# Side-chain replacements in a minibinder against a phage head-tail adapter protein

The target is a phage head-tail adapter protein from an unclassified Sphingobium, and the sequence used may be a single domain of it.

Target sequence: MSFEPDELDAIHAEFAEPITYTGAGLTAEPITAIPSETDAGAFLGPGKTAKRMTFEIRIVDLPGRPRKGDRIVHETGNWTVIEPDRHRSIDAWILTVEESAP

The site spans the target's N-terminal loop (M1 to E4), a helical stretch (E7, L8, A10, I11, E14, F15), strand residues E17, I34 to E37, E56 and I94, and loop residue I90. It mixes hydrophobic and acidic side chains.

Starting binder sequence: QFIINYDAFEEFVKDFPERGKRIISLLFPNIPKEELENLDTIKVLKKYSKKPVSKRQKKIARLVFRHLFRKFPKYFSEDSFSFDDLDQ

Predicted complex (target, then binder):
Amino acid sequence: MSFEPDELDAIHAEFAEPITYTGAGLTAEPITAIPSETDAGAFLGPGKTAKRMTFEIRIVDLPGRPRKGDRIVHETGNWTVIEPDRHRSIDAWILTVEESAP
Amino acid sequence: QFIINYDAFEEFVKDFPERGKRIISLLFPNIPKEELENLDTIKVLKKYSKKPVSKRQKKIARLVFRHLFRKFPKYFSEDSFSFDDLDQ
């Protein structure tokens, strides 16, 4: 059972933060995204734990598909998309990113 | 019913009182605004979290709690929120 659009919009409004996005048809466009830092270490074993940074962006906010190399500017820094994942159940892209140099 | 670490939520509300109220409204959209505005936030949370939980409420709550844990790991962990599976 999928969420209602109003439910997803209310959750997005609470947790999302301003970014600028370049890619998927946008050029330094101000939109909103939910940033998240998650621990990816369980799959890497002891001594190989890595933190993973993601941005969740609503599908309706991107005119095209996000791709590796797309750019995100957020208050935490500059980021480059390395892996886009589409999550239809929440009508969003979850974009794994790495820190960019200016 | 929701199983909530109220001590964790209390610490969160001390630092983010208005955000705490908004999150409770996401979890329980039918709380009268007067209750949220005029009563202690944790008491309101306790009151509504003890009620029976529908399948839709569980689905919404899982998404909200996931964002809370990921955005505010200082306050919440994976086991700060769960549901009573024997909600009868």
């Amino acid at each position: 059972m999928s969420f209602e659009p109003d439910e997803l919009d209310a959750i997005h409004a609470e947790f999302a933060e301003p970014i600028t996005y370049t890619g998927a048809g946008l050029t330094a466009e101000p939109i909103t995204a939910i940033p998240s830092e998650t621990d990816a270490g369980a799959f890497l074993g002891p001594g190989k734990t890595a933190k993973r940074m993601t941005f969740e962006i609503r599908i309706v906010d991107l005119p095209g598909r996000p791709r590796k190399g797309d750019r995100i500017v957020h208050e935490t820094g500059n980021w480059t998309v390395i892996e886009p994942d589409r999550h239809r159940s929440i009508d969003a892209w979850i974009l794994t990113v790495e820190e960019s140099a200016p | 019913q929701f199983i909530i670490n109220y001590d964790a939520f209390e610490e969160f509300v001390k630092d983010f009182p208005e955000r705490g109220k908004r999150i409770i409204s996401l979890l329980f959209p039918n709380i009268p605004k007067e209750e949220l505005e005029n009563l202690d936030t944790i008491k309101v949370l306790k009151k509504y979290s003890k009620k029976p939980v529908s399948k839709r409420q569980k689905k919404i709550a899982r998404l909200v709690f996931r964002h809370l844990f990921r955005k505010f790991p200082k306050y919440f962990s994976e086991d700060s929120f769960s549901f009573d599976d024997l909600d009868q």

This 88-residue minibinder faces the site with helices 2 and 5. Each mutant is made from, and compared with, the best design so far, called the baseline. Replaced residues always belong to the binder. Every structure and every gain, loss or tie described here is computed, not measured.

## K59L, R70G and K71Y

In helix 5, K59 touches target F3 and hydrogen-bonds to the M1 backbone, while R70 rests against target T38. K71 hydrogen-bonds to the target's F15 backbone and forms a salt bridge with E17. Predicted binding is down against the baseline.

L59 covers target M1, S2 and F3, G70 makes a backbone hydrogen bond with E37, and Y71 lies against F15, E17 and P35, hydrogen-bonding to E17. Losing the salt bridge may outweigh these gains, and glycine may weaken the helix.

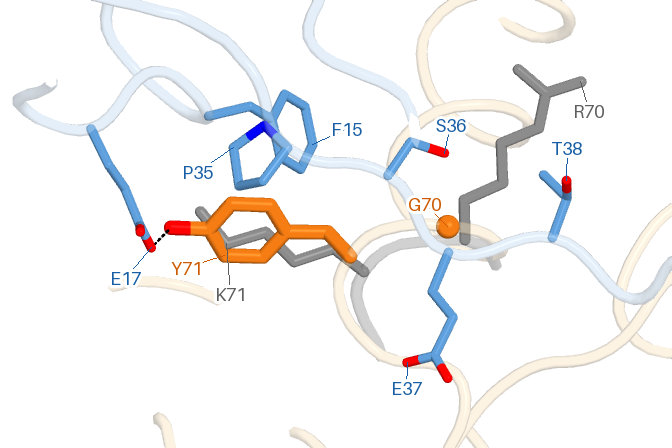
K71Y and R70G near target F15, E17, P35, E37 and T38, with old side chains gray, new ones orange and target residues blue. In every panel, a dashed line is a polar contact in that particular model; only those that persist from model to model count as bonds in the text.

## R56Y, V64G and R70E

Along helix 5, R56 pairs with target E7, V64 contacts target I11 and F15, and R70 meets target T38. With these replacements, the binder is predicted to bind far less tightly.

No reliable pose emerges. Glycine probably leaves a hydrophobic gap, and glutamate adds negative charge near an acidic surface.

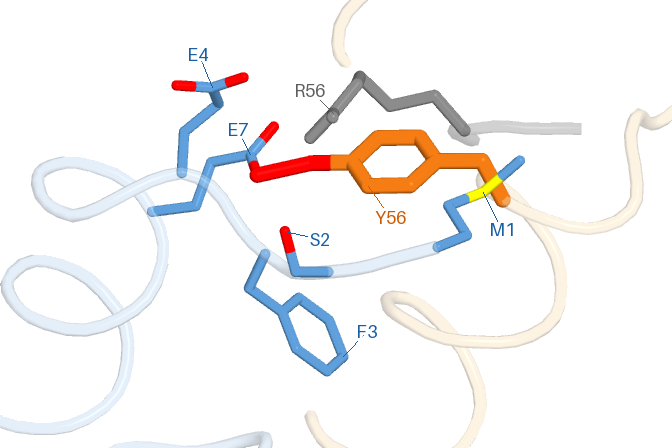
R56Y beside target M1 to E4 and E7.

## R56D and I60V

R56 forms a salt bridge with target E7, and I60, a turn along the helix, touches target F3 and E7. Against the target, the pair makes for an essentially unchanged binder in the prediction, and the baseline stays.

V60 keeps both neighbors, while D56 puts a like charge near E7. The salt bridge thus seems dispensable here, perhaps because it is exposed to water.

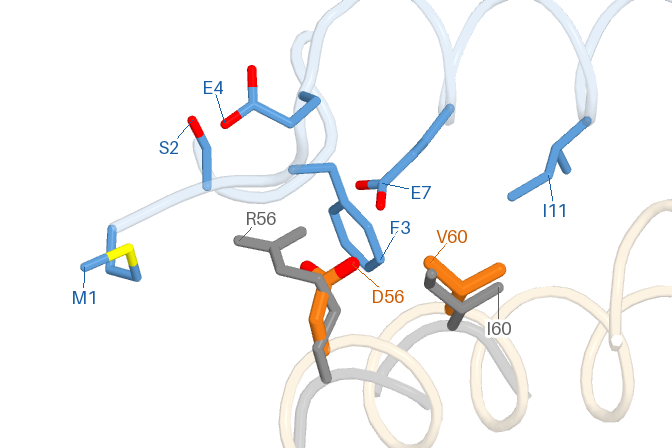
R56D and I60V near target F3, E4, E7 and I11.

## L63K and H67V

In mid-helix 5, L63 sits against target F3, I11 and I90, and H67 against target F15 and I34. With both replacements in place, predicted binding falls.

K63 gains a salt bridge with target E56 but loses I90, and V67 no longer reaches I34. A charge in this hydrophobic patch and thinner packing are both plausible costs.

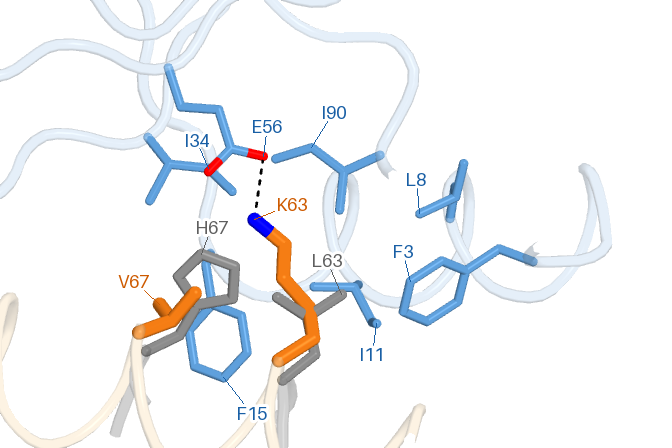
L63K and H67V among target F3, I11, F15, I34, E56 and I90.

## R19M, I23V and K71Q

In helix 2, R19 holds target E14 by a salt bridge and a backbone hydrogen bond, and I23 touches the same glutamate. K71 engages the target's F15 backbone and E17. These replacements lower predicted affinity.

M19 lies against target E14 and F15, V23 has no lasting contact, and Q71 hydrogen-bonds to the F15 and P35 backbones. These neutral contacts apparently cannot make up for the lost charge pairs.

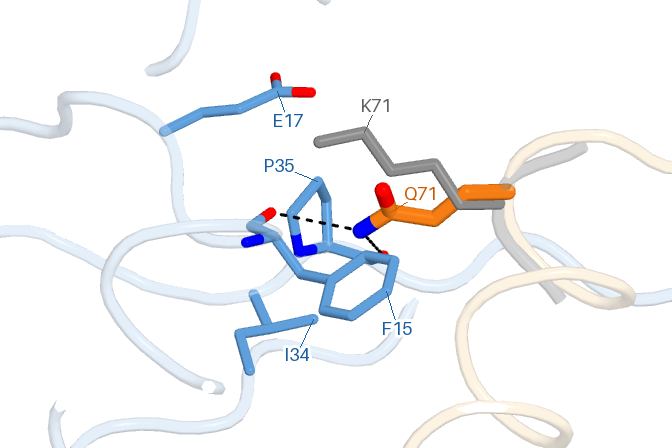
K71Q near target F15, E17, I34 and P35.

## R56S and L68D

R56 pairs with target E7, while L68, late in helix 5, rests on target F15. Modelled binding is sharply down from the baseline.

The complex cannot be placed with confidence. Since an earlier mutant tolerates losing R56, the likelier culprit is D68, a carboxylate where leucine met an aromatic ring.

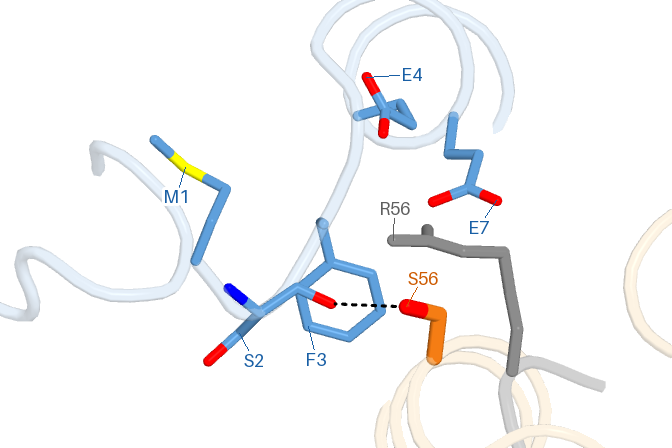
R56S beside target M1 to E4 and E7.

## I23R and K59Y

I23 touches target E14, and K59 contacts target F3 and the M1 backbone. With these replacements, the binder is expected to bind less tightly.

The pose shifts. Y59 reaches target F3, I11 and I90 and hydrogen-bonds to E56. R23 forms a salt bridge with target E14, but binder R19 loses its hold there, and binder L26 leaves target A10. The larger side chains seem to displace existing contacts as they make their own.

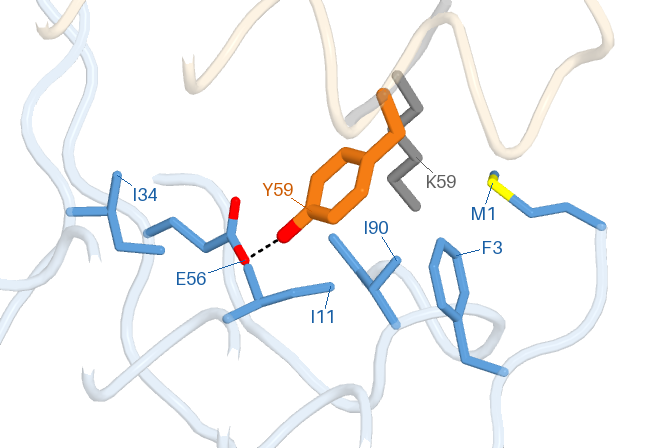
K59Y near target F3, I11, E56 and I90, with the old binder laid onto the new pose.

## I23P and L26N

Both positions lie in helix 2, where I23 meets target E14 and L26 covers target A10, I11 and E14. The pair makes for a much worse binder in the prediction.

No dependable pose is found. Proline probably disrupts the helix, and polar asparagine is a poor substitute for leucine against a largely nonpolar patch.

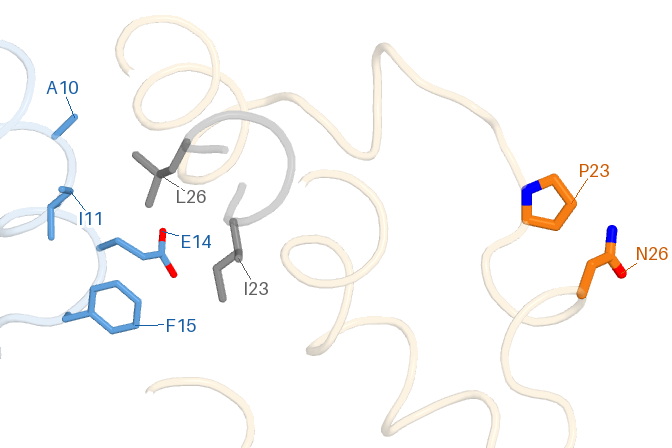
L26N and I23P near target A10, I11, E14 and F15, with the mutant laid onto the earlier design's pose.

## L36I and K59L

L36, in helix 3, has no persistent target contact. K59 touches target F3 and hydrogen-bonds to the M1 backbone. With both replacements in place, predicted binding rises, and this mutant becomes the baseline.

I36 stays off the interface, while L59 trades the hydrogen bond for packing across target M1, S2 and F3. Leucine plausibly suits the methionine and phenylalanine there, although L36I may contribute. The first mutant also carried K59L, which suggests its loss came from R70G or K71Y.

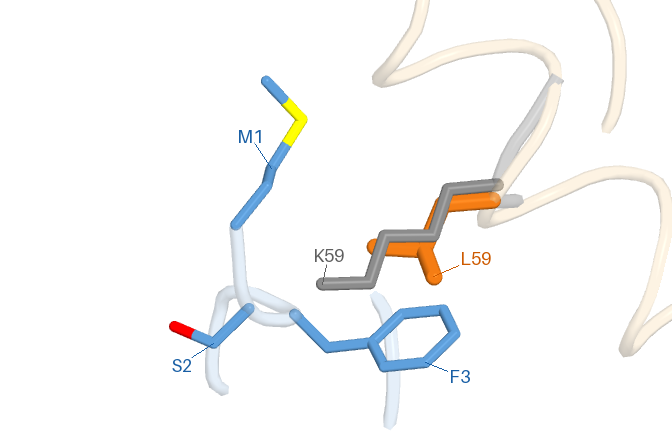
K59L against target M1, S2 and F3.

## R56L and L59M

In the new baseline, R56 touches target M1, hydrogen-bonds to the S2 backbone and pairs with E4 and E7. L59 covers target M1 to F3. These replacements greatly lower predicted affinity.

Both new side chains touch only target F3, while binder I60 loses target E7 and binder L63 loses F3. The grip on the N-terminal loop seems to loosen. R56 may matter more here than in the starting design, but its effect is not separated from L59M.

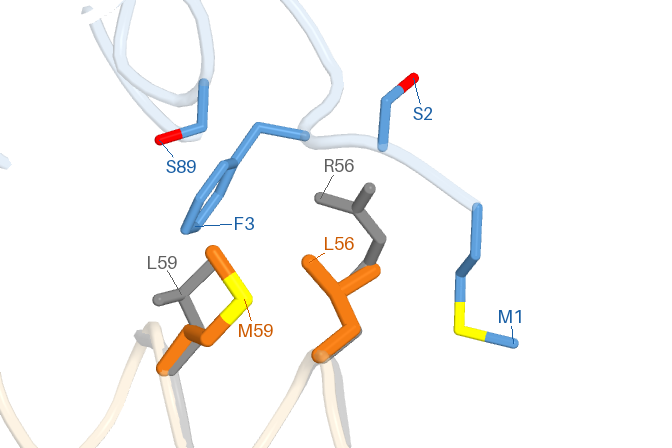
R56L and L59M near target M1, S2 and F3, with the old binder laid onto the new pose.

## V64I and H67I

V64 contacts target I11 and F15, and H67 contacts target F15 and I34. Predicted binding is up on the baseline, and both replacements are carried forward.

The isoleucines keep the same partners. Binder L63, K71 and F72 gain contact with target I90, P35 and F15, respectively, although I23 leaves E14 and R56 loses E4. An extra carbon at 64 and a nonpolar side chain at 67 probably fill the surface around F15 better.

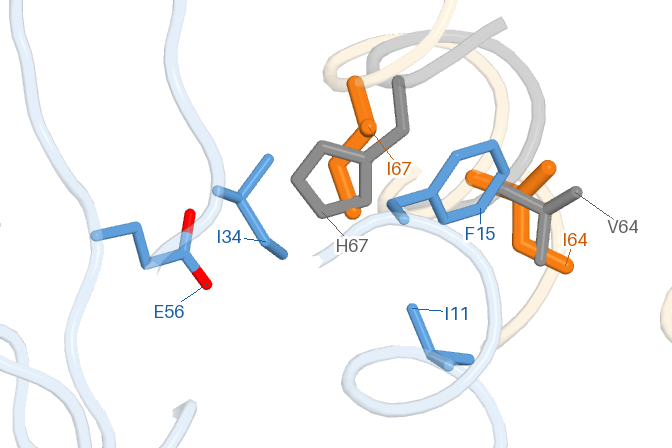
H67I and V64I beside target I11, F15 and I34.

## F69R, P73A and S80D

F69 lies in helix 5, P73 and S80 lie in loop regions, and none makes steady contact with the target. With these replacements, the binder is predicted to bind more tightly, and it becomes the baseline.

The new residues also stay clear of the target, so contacts do not explain the gain. An effect on the binder's own fold is possible.

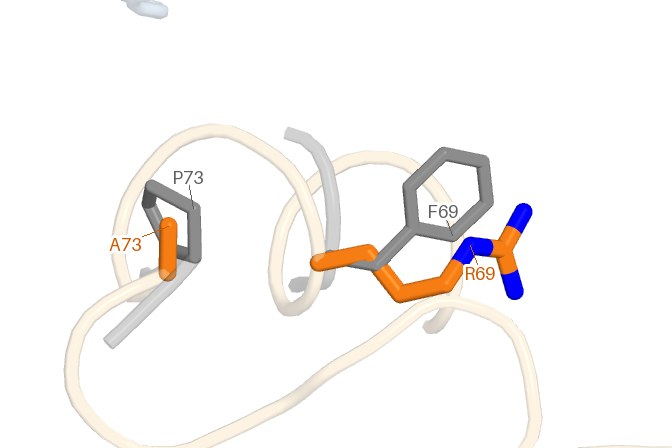
P73A and F69R, with no target residue close enough to be drawn.

## I60F and I64F

I60 touches target E7, and I64 sits against target I11 and F15. The prediction is a far worse binder.

F60 reaches target I11, but F64 loses it. Binder I23, L26 and L59 also lose target F15, A10 and S2, respectively. The rings are probably too bulky for this closely fitted surface.

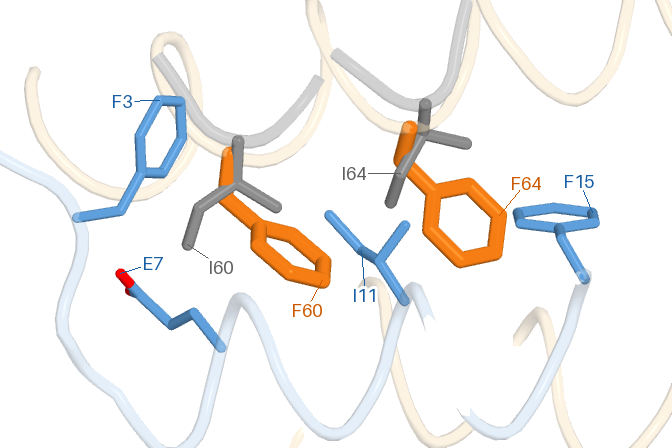
I60F and I64F near target F3, E7, I11 and F15.

## L59K and I67H

L59 covers target M1 to F3, and I67 contacts target F15 and I34. With both starting residues restored, predicted binding falls steeply.

Each keeps its partners, and K59 regains the hydrogen bond to the target's M1 backbone, though binder K55 loses M1. With contacts so similar, the likely cost is placing polar groups against hydrophobic side chains.

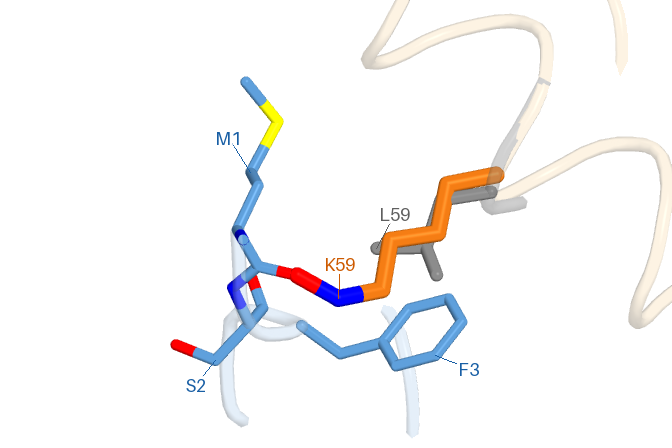
L59K against target M1, S2 and F3.

## I64V, I67H and D84S

I64 and I67 flank target F15, also touching target I11 and I34, respectively. D84 lies in a loop without lasting target contact. These replacements lower predicted affinity.

V64 and H67 keep the same partners, and S84 stays off the interface. The result fits the earlier preference for the isoleucine pair, without separating the two or excluding an effect of D84S.

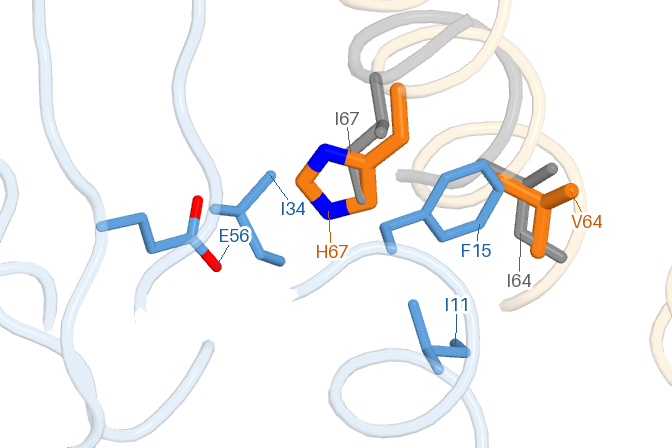
I67H and I64V beside target I11, F15 and I34.

## R22L, I67V and R70M

In helix 2, R22 lies against target E14 and forms a salt bridge with it. I67 contacts target F15 and I34, while R70 only grazes target S36 and E37. Computed binding is far below the baseline.

No trustworthy pose results. Losing the charge pair with E14 and shortening residue 67 are both plausible causes.

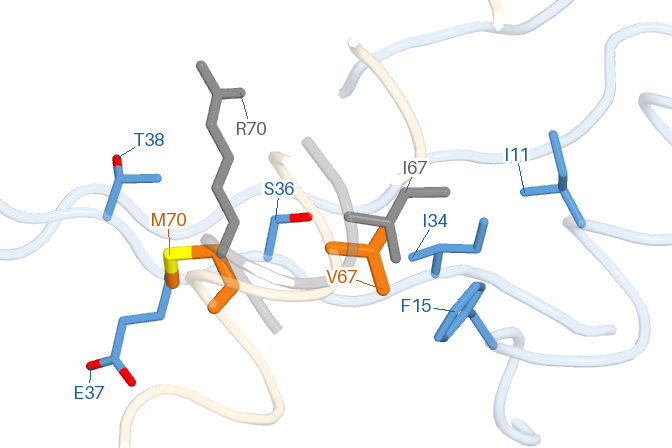
I67V and R70M near target F15, I34, S36 and E37.

## R19A and L59K

R19 grips target E14 through both side chain and backbone, and L59 covers target M1 to F3. With these replacements, the binder is expected to bind less tightly.

A19 only brushes E14. K59 again hydrogen-bonds to the target's M1 backbone, while binder K55 loses M1. The lost arginine contacts and the charge returned to 59 may both contribute.

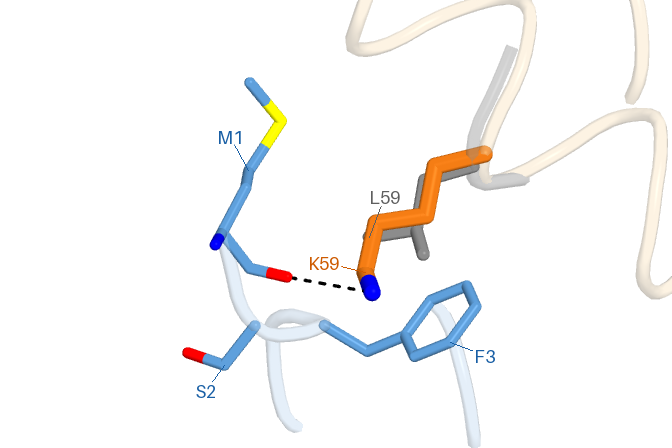
L59K beside target M1, S2 and F3.

## L26Y and I67V

L26 touches target A10 and E14, and I67 touches target F15 and I34. The pair makes for a much worse binder in the prediction.

Y26 hydrogen-bonds to target E14 and trades A10 for I11. V67 keeps its partners, but binder I64 loses target F15. The tyrosine may disturb the packing nearby, and the smaller valine may add to the loss.

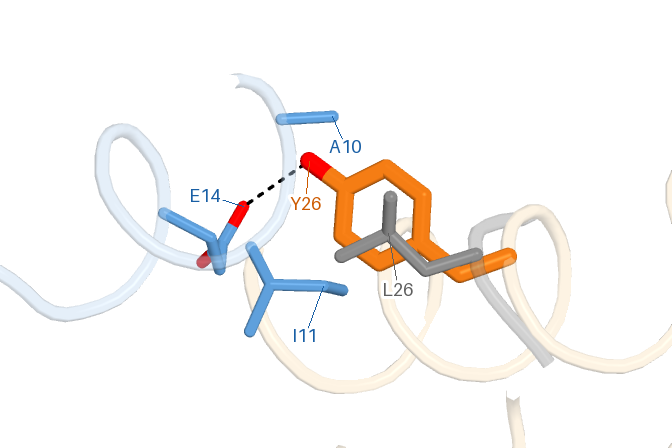
L26Y near target A10, I11 and E14.

## The resulting design

The best design overall carries L36I, K59L, V64I, H67I, F69R, P73A and S80D. It is predicted to bind far better than the starting design, with a confidently modelled interface.

Final binder sequence: QFIINYDAFEEFVKDFPERGKRIISLLFPNIPKEEIENLDTIKVLKKYSKKPVSKRQKLIARLIFRILRRKFAKYFSEDDFSFDDLDQ

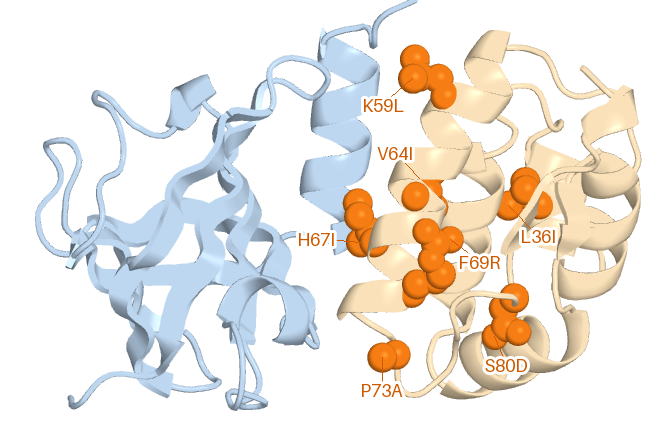
The whole final complex, with the target pale blue, the binder pale orange and side chains that differ from the start as orange spheres.

## What this target wants from a binder

The predictions favor a strip of medium-sized aliphatic side chains along helix 5. Binder L59 covers the target's N-terminus, I60 meets E7, L63 spans F3, I11 and I90, and I64, I67 and L68 gather around F15. From helix 2, I23 adds contact with target F15, and L26 with A10 and E14.

They also favor positive charges bordering that strip: binder R19 and R22 at target E14, K71 at E17, and R66, which was never varied, at E56. R56 pairs with target E7, though its importance appears to depend on context.

Replacements always came in groups, so single-position preferences remain inferences. The predictions argue against charged or polar residues within the hydrophobic strip, aromatic rings at 26, 59, 60 or 64, valine at 67, and glycine or proline in the contacting helices. A new hydrogen bond or salt bridge is not expected to help if it costs close packing or an existing charge pair.